# Replacements in a nanobody against an HxlR-type protein

The target was a bacterial HxlR-type helix-turn-helix (HTH) domain-containing protein.

Target sequence: MAKQTTAKPSSTGGCPLLECLSVIGGAWGPSIIWNLSHGPMRFSELKSSITQVSPKVLTTRLKELEANGVVDRRVLDTSPPSVEYSLNEFGHRLVPAIEAIAKVGMDICAAREAEKETAA

The site was mostly helical. It included target residues from Ala27 to His38, a helix end and loop from Ser49 to Gln52, and a long helical stretch from His92 to Glu117. The binder was a 118-residue nanobody.

Starting sequence: EVQLVESGGGLVQPGGSLTLSCAASGFTFSDYITAWYRQAPGKKRELVAGVFGNGRKDYMDSVKGRFTISRDNAKNSVYLQMNSLRAEDTAVYYCAAFSFDPGRPNYWGQGTLVTVSS

All structures and binding outcomes here were computed, not measured. Numbering is sequential along each chain and follows no antibody scheme. A script chose the replacements, and each candidate was built on and compared with the best design so far, called the parent.

## Asp31 to Ile, Tyr32 to Val, Phe100 to Ile and Asp101 to Lys

In CDR1, Asp31 and Tyr32 had grazed target Trp34. In CDR3, Phe100 had lain against target Trp34, Ile98 and Ala102, its backbone hydrogen-bonded to Ser31, while Asp101 had touched target Ile50 and hydrogen-bonded to Thr51.

The candidate was predicted to bind far more loosely than the parent and was dropped. It could not be placed reliably on the target, so no contacts explained the loss and no single replacement could be blamed.

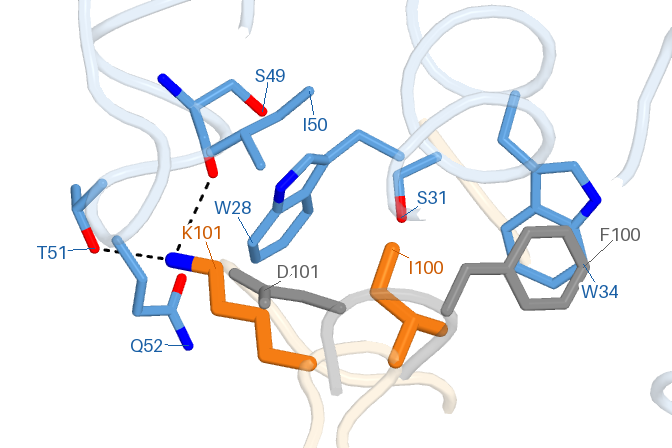
Asp101 to Lys and Phe100 to Ile, with old side chains in gray, new ones in orange and target residues, including Trp34, Ile50 and Thr51, in blue. Throughout, dashed lines are the polar contacts of just the one model drawn; a bond that most other predictions lack is treated as absent in the text.

## Arg104 to Gln

Arg104 in CDR3 had hydrogen-bonded to the backbone of target Ser49. Predicted target engagement was comparable to that of the parent, which was kept. The glutamine only brushed target Thr51 and Gln52, while binder Asp101 gained contact with target Trp28. The arginine's bond appeared dispensable.

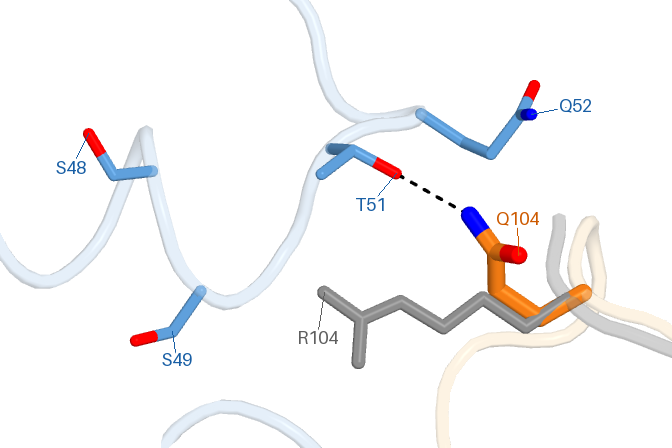
Arg104 to Gln beside target Ser48, Ser49, Thr51 and Gln52.

## Pro102 to Leu

Pro102 in CDR3 had rested on target Trp28. Relative to the parent, leucine seemed to leave modelled complex formation unaffected, and it was not adopted. It met the same tryptophan, suggesting that either nonpolar side chain could cover that ring.

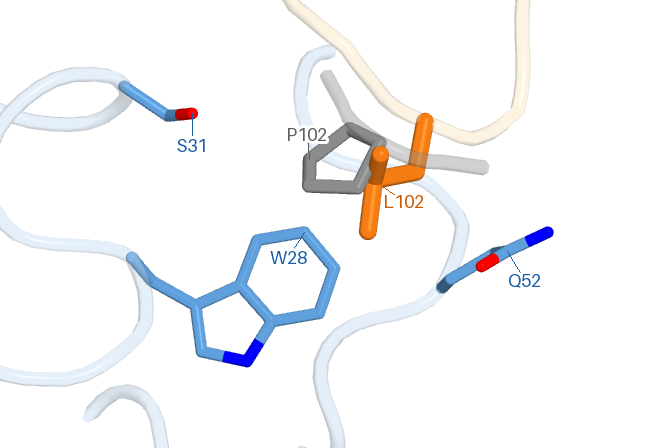
Pro102 to Leu with target Trp28, Ser31 and Gln52.

## Phe100 to Met

The ring of binder Phe100 had occupied a hydrophobic patch formed by target Trp34, Ile98 and Ala102. The candidate was predicted to bind more tightly and became the parent.

Methionine kept the backbone bond to target Ser31 and the contacts with Trp34 and Ala102, though not Ile98. Its flexible chain may have fitted the patch more comfortably than a rigid ring.

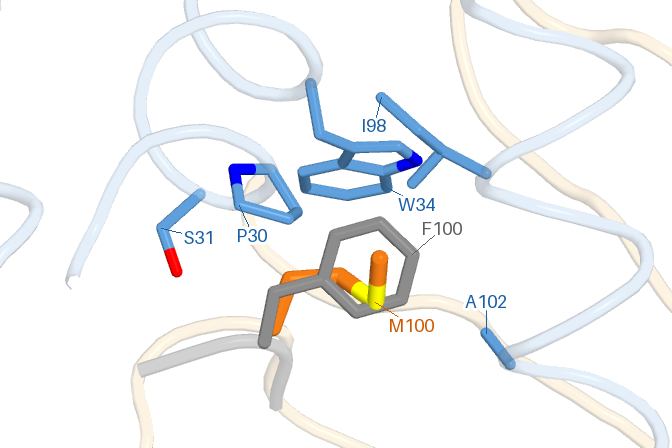
Phe100 to Met among target Ser31, Trp34, Ile98 and Ala102.

## Asp31 to Lys

Binder Asp31 had made only glancing contact with target Trp34. Computed engagement was similar to the parent's, so aspartate stayed. Lysine skimmed target Trp34 and Ser49, and binder Tyr37 picked up contact with target Met106. The reversed charge found no firm partner, which may explain its lack of effect.

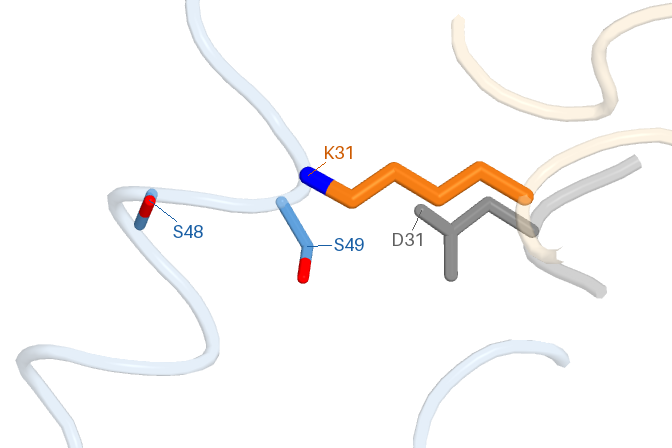
Asp31 to Lys near target Ser48 and Ser49.

## Pro105 to Ser

Pro105 in CDR3 had no persistent contact with the target. The replacement seemed to leave predicted complex formation unchanged, and the parent stood. Serine made no lasting contact either, and the loop apparently did not depend on proline's rigidity here.

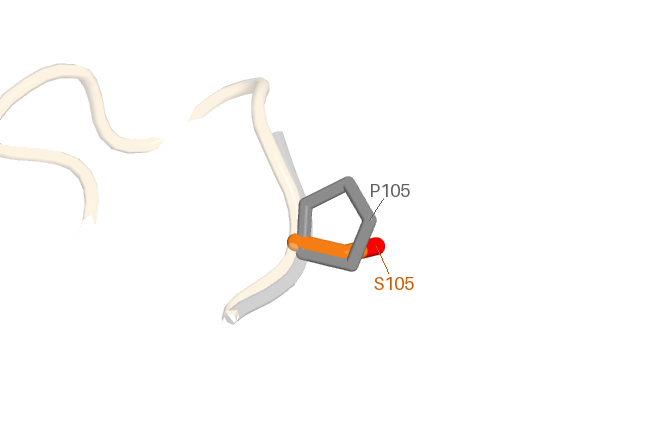
Pro105 to Ser, with no target residue close enough to draw.

## Ser30 to Met

Ser30 in CDR1 had also lacked a stable target contact. Binding was predicted to be on par with the parent, which was retained. Methionine just reached target His38, probably too lightly to bury much surface, and binder Tyr37 gained contact with target Met106.

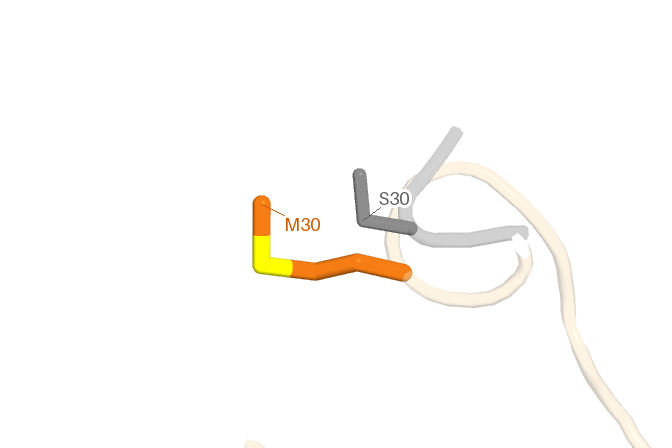
Ser30 to Met, with no target residue within drawing range.

## Arg56 to Tyr

Arg56 in CDR2 had formed a salt bridge with target Glu99. Predicted engagement fell relative to the parent, and arginine was kept.

Tyrosine only grazed target Lys103. Binder Leu47 also lost contact with that lysine, and binder Gly53 lost a backbone hydrogen bond to target Glu99. A neutral ring could not replace the charge pair, which may have steadied these neighboring contacts.

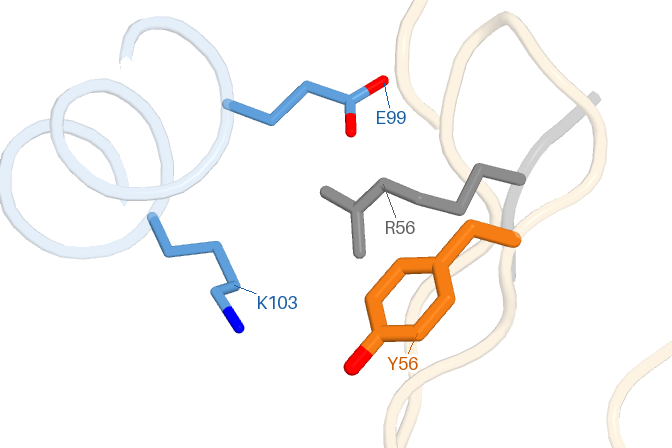
Arg56 to Tyr beside target Glu99 and Lys103.

## Met100 to Val

Binder Met100 had touched target Trp34 and Ala102 and bonded through its backbone to Ser31. Relative to the parent, valine seemed to disfavor modelled complex formation and was rejected.

It held target Ser31 and Trp34 but no longer reached Ala102. Binder Asp101 lost a hydrogen bond to target Thr51, although binder Tyr37 gained contact with target Met106. The branched side chain was probably too short to fill the patch.

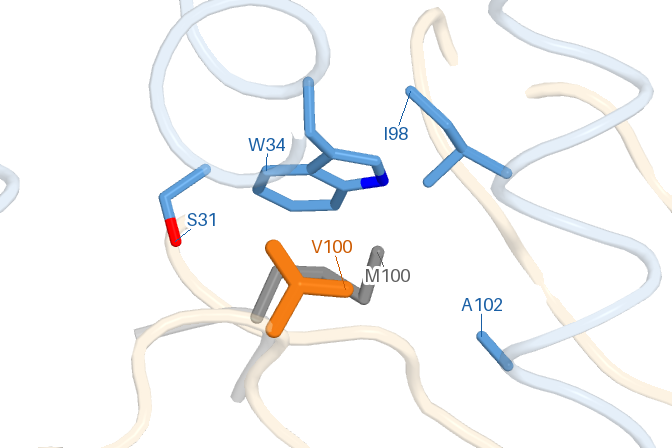
Met100 to Val among target Ser31, Trp34, Ile98 and Ala102.

## Asp31 to Asn

Binder Asp31 had sat at the fringe of target Trp34. The candidate was predicted to be a tighter binder and became the parent, now carrying Asn31 and Met100.

Asparagine made the same faint contact, so the contacts did not explain the gain. Removal of negative charge was not a sufficient explanation either, since lysine had brought no benefit.

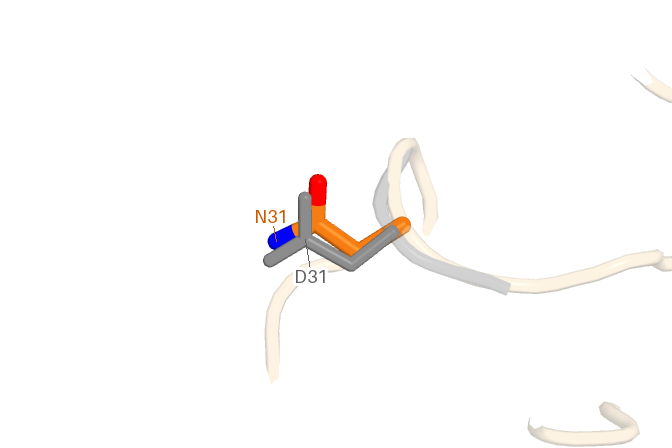
Asp31 to Asn, with no target residue near enough to be shown.

## Gly53 to Ala

Gly53 in CDR2 had hydrogen-bonded through its backbone to target Glu99. Computed engagement was reduced relative to the parent, so glycine remained.

Alanine kept that bond and added contact with target Trp34, while binder Arg104 gained a bond to the backbone of target Ser49. These additions did not account for the decline, though the methyl group may have imposed some strain on this loop.

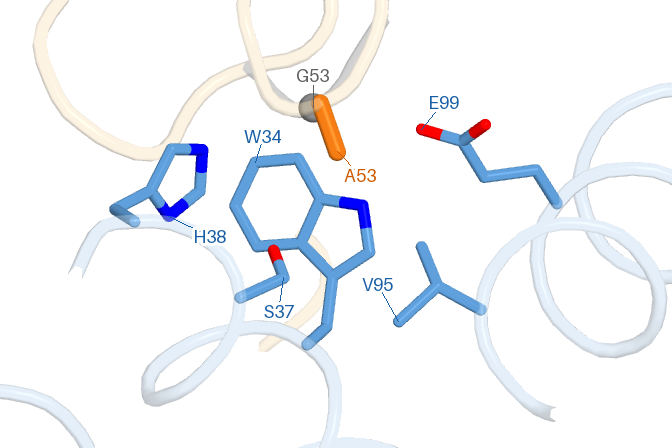
Gly53 to Ala with target Trp34, Ser37, His38 and Glu99.

## Asn31 to Lys, Gly53 to Ser, Asn54 to Gly and Asp101 to Asn

Binder Asn31 had brushed target Trp34, Gly53 had bonded to target Glu99, and Asn54 to the backbone of target Ser37. Binder Asp101 had engaged target Ile50 and Thr51. Together the replacements seemed to leave predicted complex formation unaffected, and the parent stayed.

Lys31 skimmed target Trp34 and His38. Ser53 kept the backbone bond and added a hydrogen bond to target Ser37, which Gly54 had released. Asn101 bonded to target Asn35 and the Ser49 backbone, which binder Arg104 also reached. Gains and losses may have cancelled.

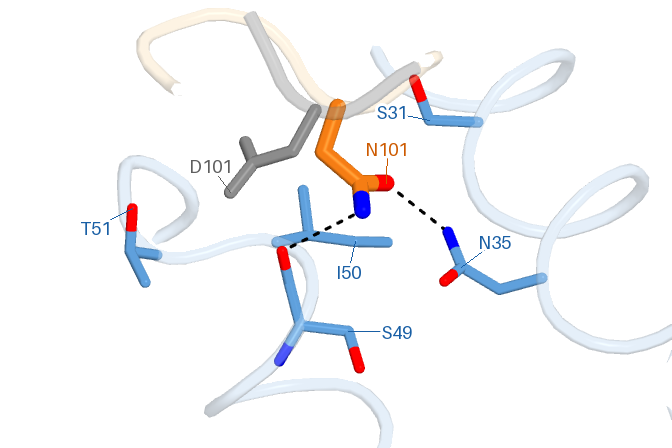
Asp101 to Asn beside target Asn35, Ser49, Ile50 and Thr51.

## Asn31 to Lys, Asn54 to Arg, Asp101 to Asn and Arg104 to Glu

Binder Asn31 had grazed target Trp34, while Asn54 and Arg104 had bonded to the target backbone at Ser37 and Ser48, respectively. Binder Asp101 had touched target Ile50 and bonded to Thr51. The candidate was predicted to bind more tightly than the parent, and all four replacements were carried forward.

Lys31 hydrogen-bonded to the backbone of target Ser49, and Arg54 lay against target Ser37. Asn101 bonded to target Asn35 and the Ser49 backbone while still touching Ile50. Glu104 took over bonding to target Thr51, and binder Pro102 gained contact with target Ala27.

Unlike aspartate, asparagine can donate hydrogen bonds to a backbone carbonyl, and glutamate can accept one from threonine. This reorganized network plausibly helped, but no replacement could be credited alone.

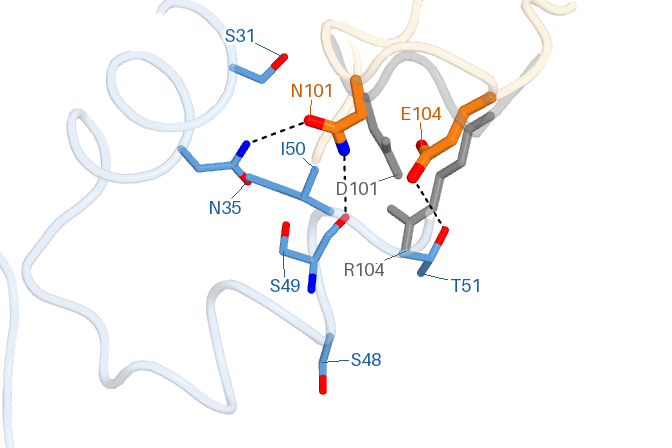
Asp101 to Asn and Arg104 to Glu with target Asn35, Ser49, Ile50 and Thr51.

## Phe52 to Lys

Phe52 in CDR2 had spanned target Glu99, Lys103 and Met106. Predicted engagement dropped below the parent's, and phenylalanine was retained. Lysine touched only target Glu99, without forming a salt bridge. The broad ring probably covered the nonpolar parts of these side chains better.

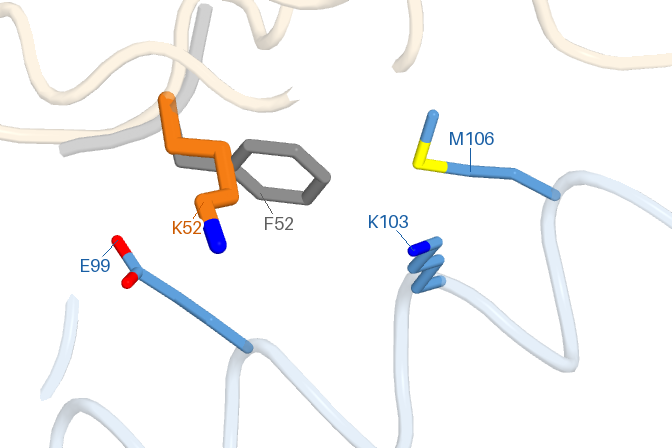
Phe52 to Lys against target Glu99, Lys103 and Met106.

## Lys31 to Ile, Asn101 to Leu, Pro102 to Val and Asn106 to Ile

Binder Lys31 and Asn101 had bonded to target Ser49, with Asn101 also engaging target Asn35 and Ile50. Binder Pro102 had covered target Ala27 and Trp28, and binder Asn106 had brushed target Cys109. Relative to the parent, the set seemed to strongly disfavor modelled complex formation and was discarded.

Ile31 made only faint contacts, Leu101 kept only target Ile50, and Val102 only target Ala27. Binder Ile106 met target Met106 and Cys109, and Arg54 reached target His38. However, binder Tyr37 lost its backbone bond to target Met106, Phe52 lost contact with that methionine, and Arg45 with target Ala114. The added nonpolar surface apparently could not repay the lost hydrogen bonds and packing.

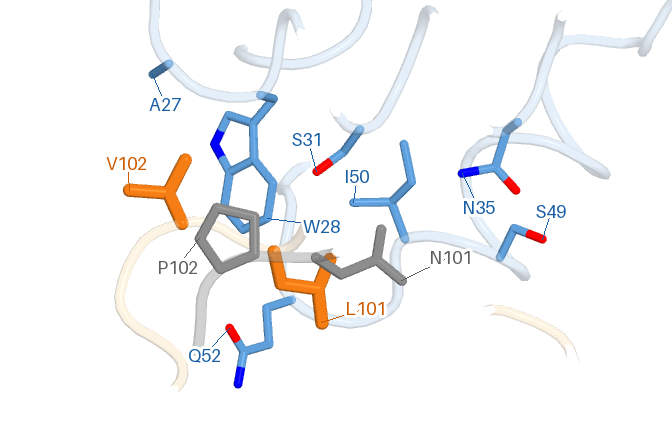
Asn101 to Leu and Pro102 to Val near target Ala27, Trp28, Asn35 and Ile50.

## Lys31 to Trp, Ile33 to Val, Met100 to Trp and Asn106 to Leu

Binder Lys31 had bonded to target Ser49, and Ile33 had touched target Trp34 and Met106. Binder Met100 had engaged target Ser31, Trp34 and Ala102, and Asn106 had grazed target Cys109. Computed engagement was greatly reduced, and the parent stood.

Trp31 rested on target Ser49 without the bond, and Val33 kept isoleucine's partners. Trp100 added target Pro30 and Ile98, Leu106 met target Met106 and Cys109, and further contacts appeared elsewhere. Yet binder Tyr37, Arg45 and Phe52 suffered the same losses as in the preceding candidate. The extra bulk may have shifted the binder's seating, and both candidates had a hydrophobic residue at binder position 106, though it was not tested alone.

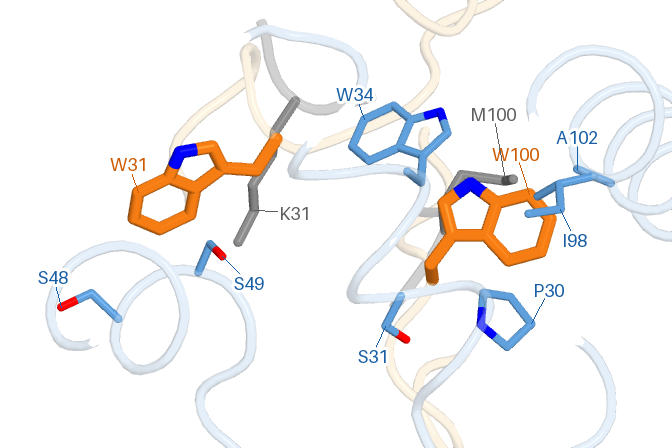
Met100 to Trp and Lys31 to Trp with target Pro30, Trp34, Ser49, Ile98 and Ala102.

## Phe29 to Val, Lys31 to Thr, Gly53 to Ser and Arg54 to Gly

Binder Phe29 had made no lasting target contact. Binder Lys31 and Gly53 had bonded to target Ser49 and Glu99, respectively, and Arg54 had touched target Ser37. The set seemed to leave predicted complex formation at the parent's level and was not adopted.

Val29 and Gly54 had no regular partners, Thr31 skimmed target Trp34, and binder Pro102 lost target Ala27. Ser53 kept the backbone bond, touched target Trp34 and hydrogen-bonded to target Ser37, perhaps offsetting those losses.

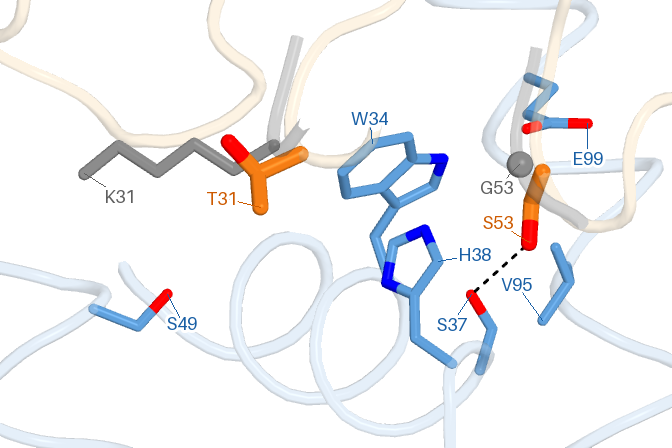
Gly53 to Ser and Lys31 to Thr near target Trp34, Ser37, Ser49 and Glu99.

## The final design and what the target favors

The best design came from the candidate combining Lys31, Arg54, Asn101 and Glu104 with the inherited Met100. It was predicted to bind far better than the starting nanobody, and its interface was modelled with confidence.

Final sequence: EVQLVESGGGLVQPGGSLTLSCAASGFTFSKYITAWYRQAPGKKRELVAGVFGRGRKDYMDSVKGRFTISRDNAKNSVYLQMNSLRAEDTAVYYCAAFSMNPGEPNYWGQGTLVTVSS

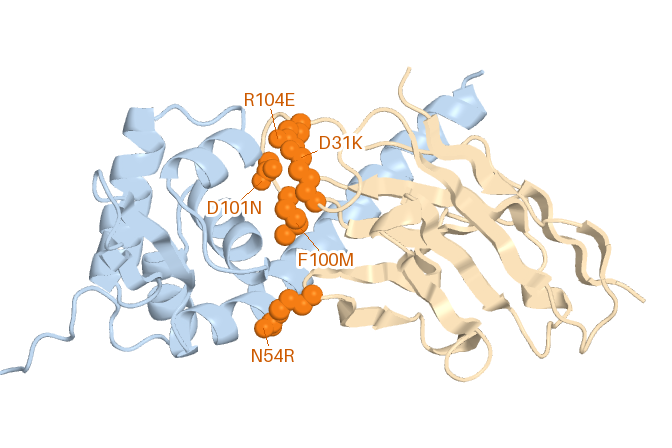
The whole final complex, with the target in pale blue, the binder in pale orange and side chains that differ from the start as orange spheres.

The predictions favored a flexible, medium-sized hydrophobic residue at binder position 100, against target Trp34 and Ala102, where methionine outperformed phenylalanine and valine. They also favored an aromatic ring at binder position 52 and an arginine at 56 to pair with target Glu99. Near target Asn35 and Ser49 to Thr51, they favored hydrogen-bonding partners, supplied as a group by binder Lys31, Asn101 and Glu104.

Binder Tyr37, Arg45, Leu47, Asp58, Tyr94, Phe98 and Trp108 lined the long helical stretch, with salt bridges from Asp58 to target Lys103 and from Arg45 to target Glu117, but none was varied. Binder positions 30, 102 and 105 tolerated the single replacements tried. Position 53 preferred glycine to alanine, while serine was tolerated in combinations that included Gly54.

The predictions argued against shortening Met100, giving up the Phe52 ring or the Arg56 charge, and exchanging several polar loop residues for hydrophobic ones at once. Extra contacts did not by themselves improve predicted binding, least of all when established ones were lost.